Designing a nanobody against a putative bacterial monooxygenase

The target is a putative bacterial monooxygenase, or possibly one domain of it: MAREKHFDVIVIGGGQSGLAVGYYLRRTGLSYVILDDQEKAGGAWLQTWDSLKLFSPAEHSSLPGWVMPKDTEEYPRKDHVIQYLKDYEVRYKLPIERPVSVMGVQKHQQLFTLETSRGEYSSKAAGQCNRHMEKSLYS

The starting nanobody, numbered sequentially rather than by an antibody scheme, is: QVQLVESGGGLVQAGGSLRLSCAASGSIASVEFLGWYRQAPGKQRELVAAIIGNPFIIYADSVKGRFTLSRDNAKNTVYLQMNSLKPEDTAVYYCNVGDSGSYWGQGTQVTVSS

Predicted starting complex, target first:
């Protein structure tokens, strides 16, 4: 039996911006799913150097709804940020499917059809979350 | 936090139009959630339309094609253009912005007569 693959909204990307969108979608009553092509939580941080730290204190880099807990150092380390993102997904029970790679998106009238590594998904709205917000965290 | 004032409601005949405004006391340029909800008597508050981060603008099925959400960052104002109004659109309309410390306005009554 195929899993449900039709939603009101499909969010492409499970990094920080995708999780923030998912948080707000909880307030809408709409059905939605976040499709992320990574094997695990962490977004862009999975591909960074282990010694990389955030440029700002933890409380200034938080996602909506939950202030990032302080690290043992003033600026959070990579592992601390990854754990925060993982905990954020659990805390808000965000509906994330991982790994799912989106290879094409077509819109016909008012229906989006997504070709993915896990078959076809459809939705009334679809969007890819902006990588520029995640880029600021590499510094 | 940010104060919100809804306006533009009123009594209108079915098929008519209204434009709701939500004036914010502070900047909305970087706000990740800007939405309109409505609540009819005896019903729960429901989403009408929202801008959610980038790239989402979302409408409830019952209003798609009839309502248009927009923003004017220079005026710190969110608009809801409501066309082809129906009696079932009768409700108090509320705008809502932001995430932390979210504030609900007083609402503006929209009444659509048949």
């Amino acid at each position: 039996m195929a899993r449900e693959k039709h939603f009101d909204v499909i969010v492409i990307g499970g990094g920080q911006s995708g999780l923030a969108v998912g948080y707000y979608l909880r307030r809408t009553g709409l059905s939605y799913v976040i499709l992320d092509d990574q094997e695990k939580a962490g977004g862009a941080w999975l591909q960074t150097w282990d010694s990389l730290k955030l440029f700002s204190p933890a409380e200034h880099s938080s996602l909506p709804g939950w202030v990032m807990p302080k690290d043992t150092e003033e600026y959070p380390r990579k592992d601390h940020v990854i754990q925060y993102l993982k905990d954020y997904e659990v805390r808000y029970k965000l509906p994330i499917e991982r790994p799912v790679s989106v290879m094409g998106v077509q819109k016909h009238q008012q229906l989006f059809t997504l070709e993915t590594s896990r078959g076809e998904y459809s939705s009334k709205a679809a969007g890819q979350c902006n990588r520029h917000m995640e880029k600021s965290l590499y510094s | 936090q940010v104060q919100l004032v809804e306006s533009g409601g009123g009594l209108v005949q079915a098929g008519g139009s209204l434009r709701l405004s939500c004036a914010a006391s502070g900047s909305i340029a970087s706000v990740e959630f800007l939405g309109w909800y409505r609540q009819a008597p005896g019903k729960q508050r429901e989403l009408v339309a929202a801008i959610i981060g980038n790239p989402f603008i979302i409408y409830a099925d019952s209003v798609k094609g009839r309502f248009t959400l927009s923003r004017d960052n220079a005026k710190n104002t969110v608009y809801l253009q409501m066309n082809s109004l129906k009696p079932e659109d009768t409700a108090v309309y509320y705008c809502n912005v932001g995430d932390s410390g979210s504030y609900w306005g007083q609402g503006t009554q929209v009444t659509v007569s048949s």

All structures and changes in binding described here are computed predictions, not laboratory measurements.

1. What does G53->L/P55->T/I57->T do in the binder's CDR2 loop? Prediction: binding improves. G53 has no stable partner, whereas leucine lies against A20, V21 and Y24 on a helical stretch of the target. T55 gives up proline's contact with target G127, and position 57 makes no lasting contact before or after. Elsewhere, binder E32 gains a hydrogen bond to target Y24, binder K64 gains one to the backbone of target K124, and binder I58 loses touch with target L30. Covering a nonpolar patch with leucine is a plausible source of the gain, though the three substitutions are not tested separately. All three are carried forward.

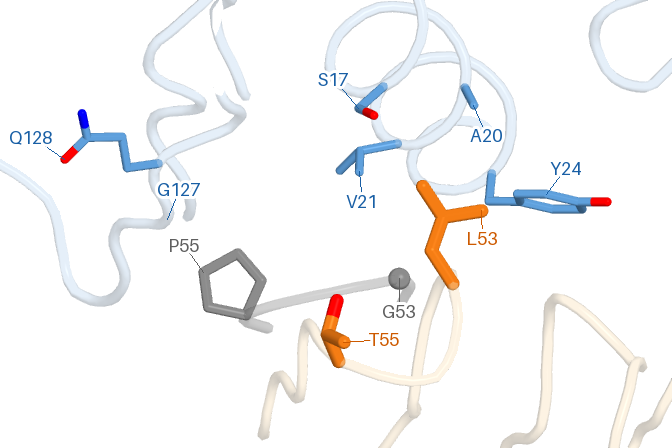
G53->L and P55->T near target A20, V21, Y24 and G127, with old side chains in gray, new ones in orange and target residues in blue. These views use one predicted model apiece and draw its polar contacts as dashes; a bond that most other predictions lack is treated as absent in the text.

2. What happens when that new leucine becomes methionine, L53->M? Prediction: binding is essentially unchanged. Methionine meets the same target residues, A20, V21 and Y24. Both side chains are nonpolar and similar in size, so the patch appears to accept either. L53 stays.

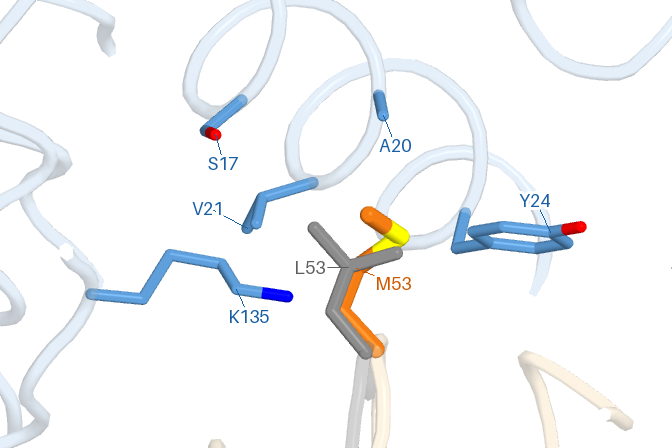
L53->M beside target A20, V21 and Y24.

3. How does the neighboring CDR2 substitution N54->G fare? Prediction: it makes little difference to binding. Neither asparagine nor glycine holds a contact with the target. Farther away, binder F33 picks up target T28, while the backbone of binder G98 loses its hydrogen bond to target R27, and these shifts may offset each other. The substitution is not kept.

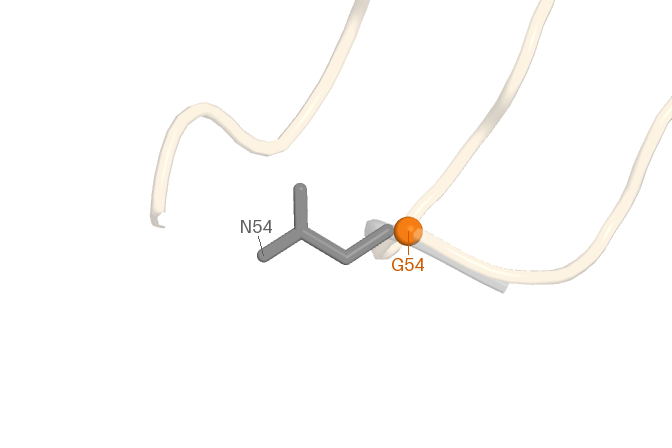
N54->G, with no target residue near enough to be drawn.

4. What if position 53 carries a positive charge, as in L53->K? Prediction: the substitution impairs binding. Lysine still reaches target A20 and V21 but loses leucine's contact with Y24, and the hydrogen bond from binder N96 to target R27 also disappears. Since leucine and methionine perform alike, the likely lesson is that this patch prefers a nonpolar side chain to one with a charged tip. Leucine is retained.

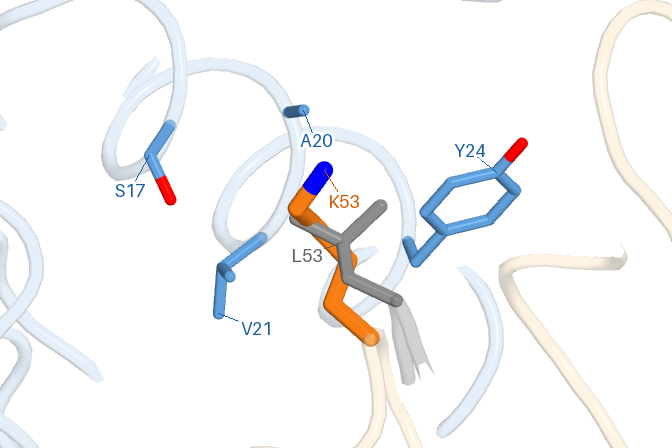
L53->K with target S17, A20, V21 and Y24.

5. Over in CDR3, what is the effect of G98->L/S102->D? Prediction: this pair improves binding. Glycine's backbone hydrogen bond to target R27 gives way to a leucine side chain resting against both Y24 and R27. Binder position 102, previously without a regular partner, now forms a salt bridge with R27, and binder F33 adds a contact with target T28. Arginine has a hydrocarbon stem and a positive tip, so a nonpolar neighbor and an acidic one could both suit it. Their separate contributions are unknown, and both join the best design so far.

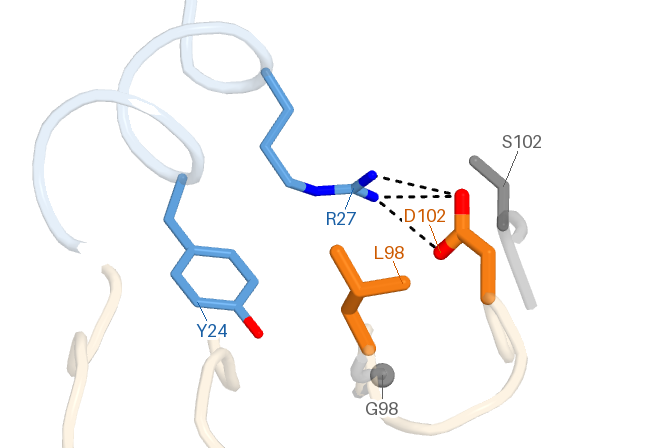
G98->L and S102->D around target Y24 and R27.

6. Back in CDR2, what comes of N54->T? Prediction: binding improves. Like the asparagine it replaces, threonine has no persistent contact with the target, so its own contacts do not explain the result. Nearby, however, binder F56 regains contacts with V9 and A126 in the target's strands. Threonine branches close to the backbone and may shape the loop in a way that asparagine and flexible glycine do not. T54 is carried forward.

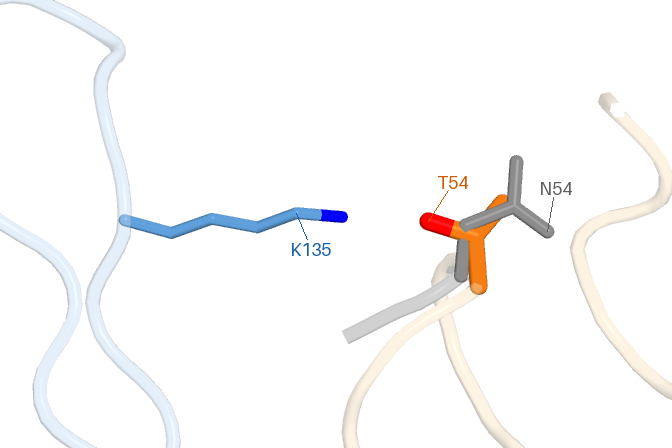
N54->T with target K135 nearby.

7. Does T57->R, farther along CDR2, alter binding? Prediction: binding stays about the same. In the best design so far, T57 makes a backbone hydrogen bond to target S139, whereas arginine only grazes that residue. The indifference to such a different side chain suggests that this position contributes little. T57 remains.

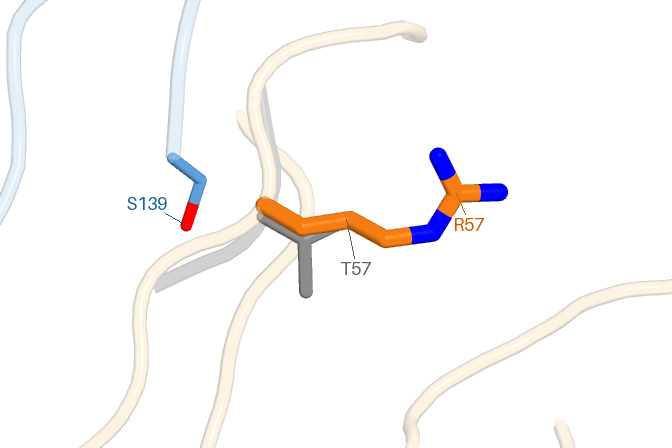
T57->R next to target S139.

8. What does an acidic residue do at CDR3 position 96, with N96->D? Prediction: it severely impairs binding. Asparagine's hydrogen bond to target R27 becomes a salt bridge, but binder F56 loses target Y138 and binder I58 loses target T28. Binder D102 already pairs with R27, so a second negative charge may bring repulsion, or cost more to remove from water than it repays. A new salt bridge is not automatically a gain, and N96 stays.

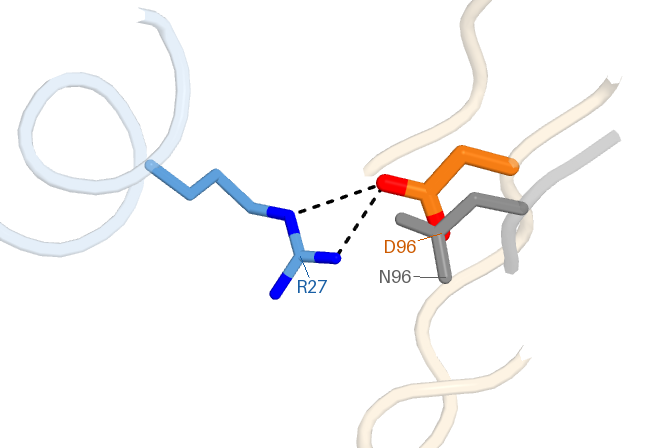
N96->D beside target R27.

9. How does S30->N/E32->D/F56->M, spanning CDR1 and CDR2, turn out? Prediction: binding is impaired. Binder position 30 has no stable contact in either form, and D32 preserves glutamate's hydrogen bond and packing with target Y24. The visible change is at position 56. Phenylalanine sits among target V9, V21, A125, A126, L137, Y138 and S139, while methionine trades these for G127. Losing the broad aromatic ring is the likeliest cause, although the other substitutions may contribute. None is kept.

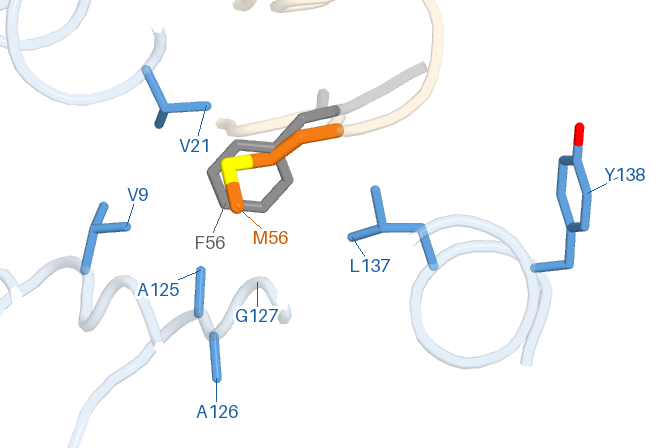
F56->M among target V9, V21, A125, A126, G127, L137 and Y138.

10. What follows from exchanging nonpolar residues in CDR1 and CDR2, with F33->L/I52->V/L53->I? Prediction: binding is greatly impaired, and the nanobody cannot be placed reliably on the target. Before the change, binder F33 touches target Y24, R27 and T28, binder I52 touches V21, Y24 and L25, and binder L53 touches A20, V21, Y24 and K135. All three converge on Y24, so shrinking or reshaping them together may spoil a close fit. There are no trustworthy new contacts to show which matters most. The variant is dropped.

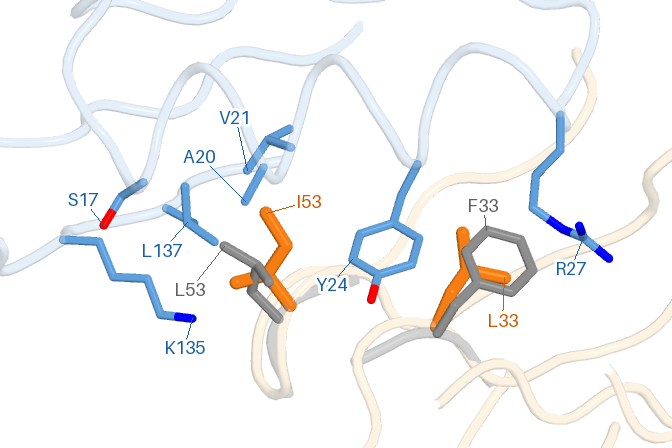
L53->I and F33->L laid onto the earlier design's pose, near target A20, V21, Y24 and R27.

11. And what about E32->Q/F33->I/L53->I, in the same two loops? Prediction: the combination sharply impairs binding, leaving no dependable model of the complex. It removes the charge from binder E32, which hydrogen-bonds to target Y24, takes away the ring of binder F33 and moves the branch point of binder L53. Disturbed packing around Y24 is again a reasonable guess. L53->I also appears in the previous variant, but both replace F33 too, so it cannot be singled out. The best design so far stands.

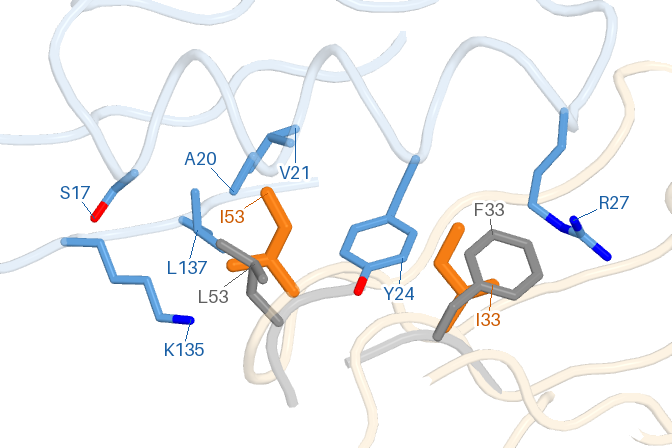
L53->I and F33->I overlaid on the earlier design's pose, with target A20, V21, Y24 and R27.

12. What results from I52->L/L53->Y/N96->M, across CDR2 and CDR3? Prediction: binding is heavily impaired. Where binder I52 rests against target V21, Y24 and L25, leucine only brushes V21, L25 and L137. Tyrosine at 53 keeps target V21, Y24 and K135 but loses A20, and methionine at 96 replaces the hydrogen bond to target R27 with a glancing contact. Binder F56, I58 and K64 also lose their links to target V9, T28 and K124, respectively. Such scattered losses suggest that the new shapes together unseat the nanobody. All three are discarded.

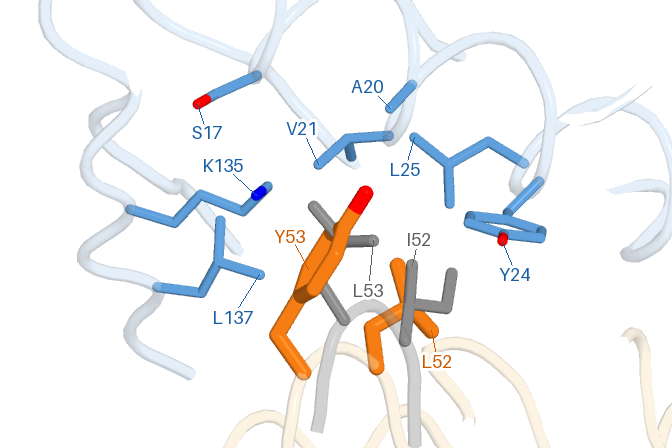
L53->Y and I52->L near target A20, V21, Y24, L25, K135 and L137.

13. What does F33->D do on its own in CDR1? Prediction: it impairs binding drastically, and the bound arrangement becomes uncertain. Phenylalanine spreads its ring across target Y24, R27 and T28. Aspartate might in principle pair with R27, but it is short, charged and probably unable to cover that surface. As a single substitution, it gives the clearest evidence that position 33 matters. F33 is retained.

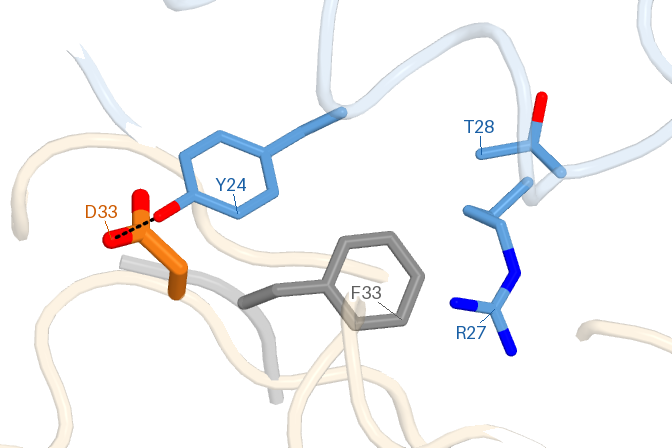
F33->D with target Y24, R27 and T28.

14. How does the adjacent CDR1 position respond to E32->I? Prediction: binding is strongly impaired, with no reliable placement of the binder. Glutamate both lies against target Y24 and hydrogen-bonds to it. Isoleucine's side chain cannot make that bond and is bulkier near the backbone, so either polarity or shape could be responsible. E32 stays.

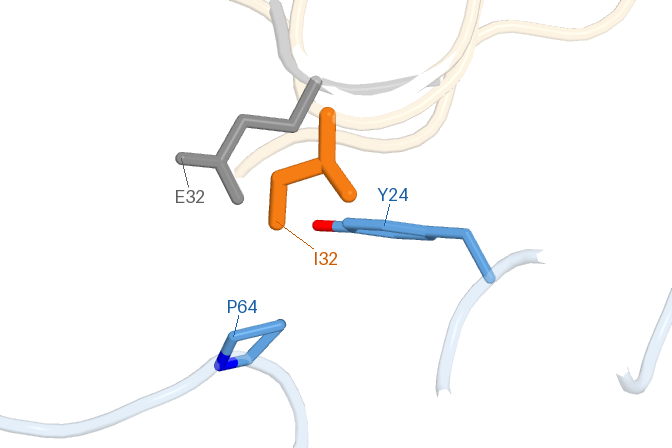
E32->I laid onto the earlier design's pose, beside target Y24 and P64.

15. What happens with E32->L/D102->W, in CDR1 and CDR3? Prediction: together they greatly impair binding, and no convincing complex emerges. The variant removes both the group that hydrogen-bonds to target Y24 and the charge that pairs with target R27. The effects cannot be separated, but the result agrees with E32->I in suggesting that extra nonpolar surface is a poor replacement for these polar contacts. Neither substitution is kept.

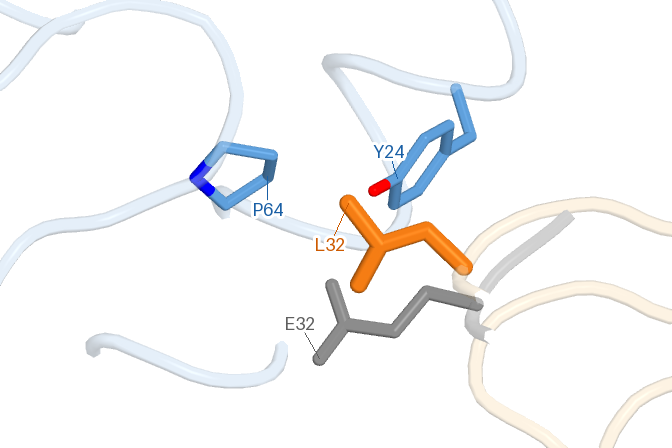
E32->L overlaid on the earlier design's pose, near target Y24 and P64.

The best design overall is variant 6, which carries G53->L/N54->T/P55->T/I57->T/G98->L/S102->D. Together these are predicted to improve binding greatly over the start, and the interface is modelled with confidence.

Its sequence is: QVQLVESGGGLVQAGGSLRLSCAASGSIASVEFLGWYRQAPGKQRELVAAIILTTFTIYADSVKGRFTLSRDNAKNTVYLQMNSLKPEDTAVYYCNVLDSGDYWGQGTQVTVSS

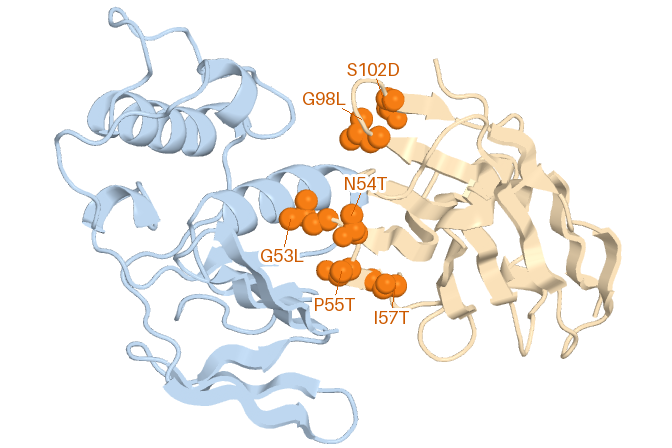
The whole final complex, with the target in pale blue, the binder in pale orange and side chains that differ from the start as orange spheres.

The predictions favor a binder that covers the target's helical surface from A20 to T28 with well-fitted nonpolar side chains: phenylalanine at 33, isoleucine at 52, leucine or methionine at 53, and leucine at 98. Binder F56 extends that cover onto the target's strands, apparently helped by threonine at 54. The framework adds support, with binder L47 against target T28 and L30, and binder D61 and K64 engaging target K124.

They also favor specific polar partners: an acidic residue at binder position 32 for target Y24, and neutral N96 with acidic D102 for target R27, whose backbone hydrogen-bonds to binder Y37. They argue against lysine at 53, aspartate at 33 or 96, nonpolar replacements at 32, and reshaping several residues around target Y24 at once, even when each substitution looks conservative.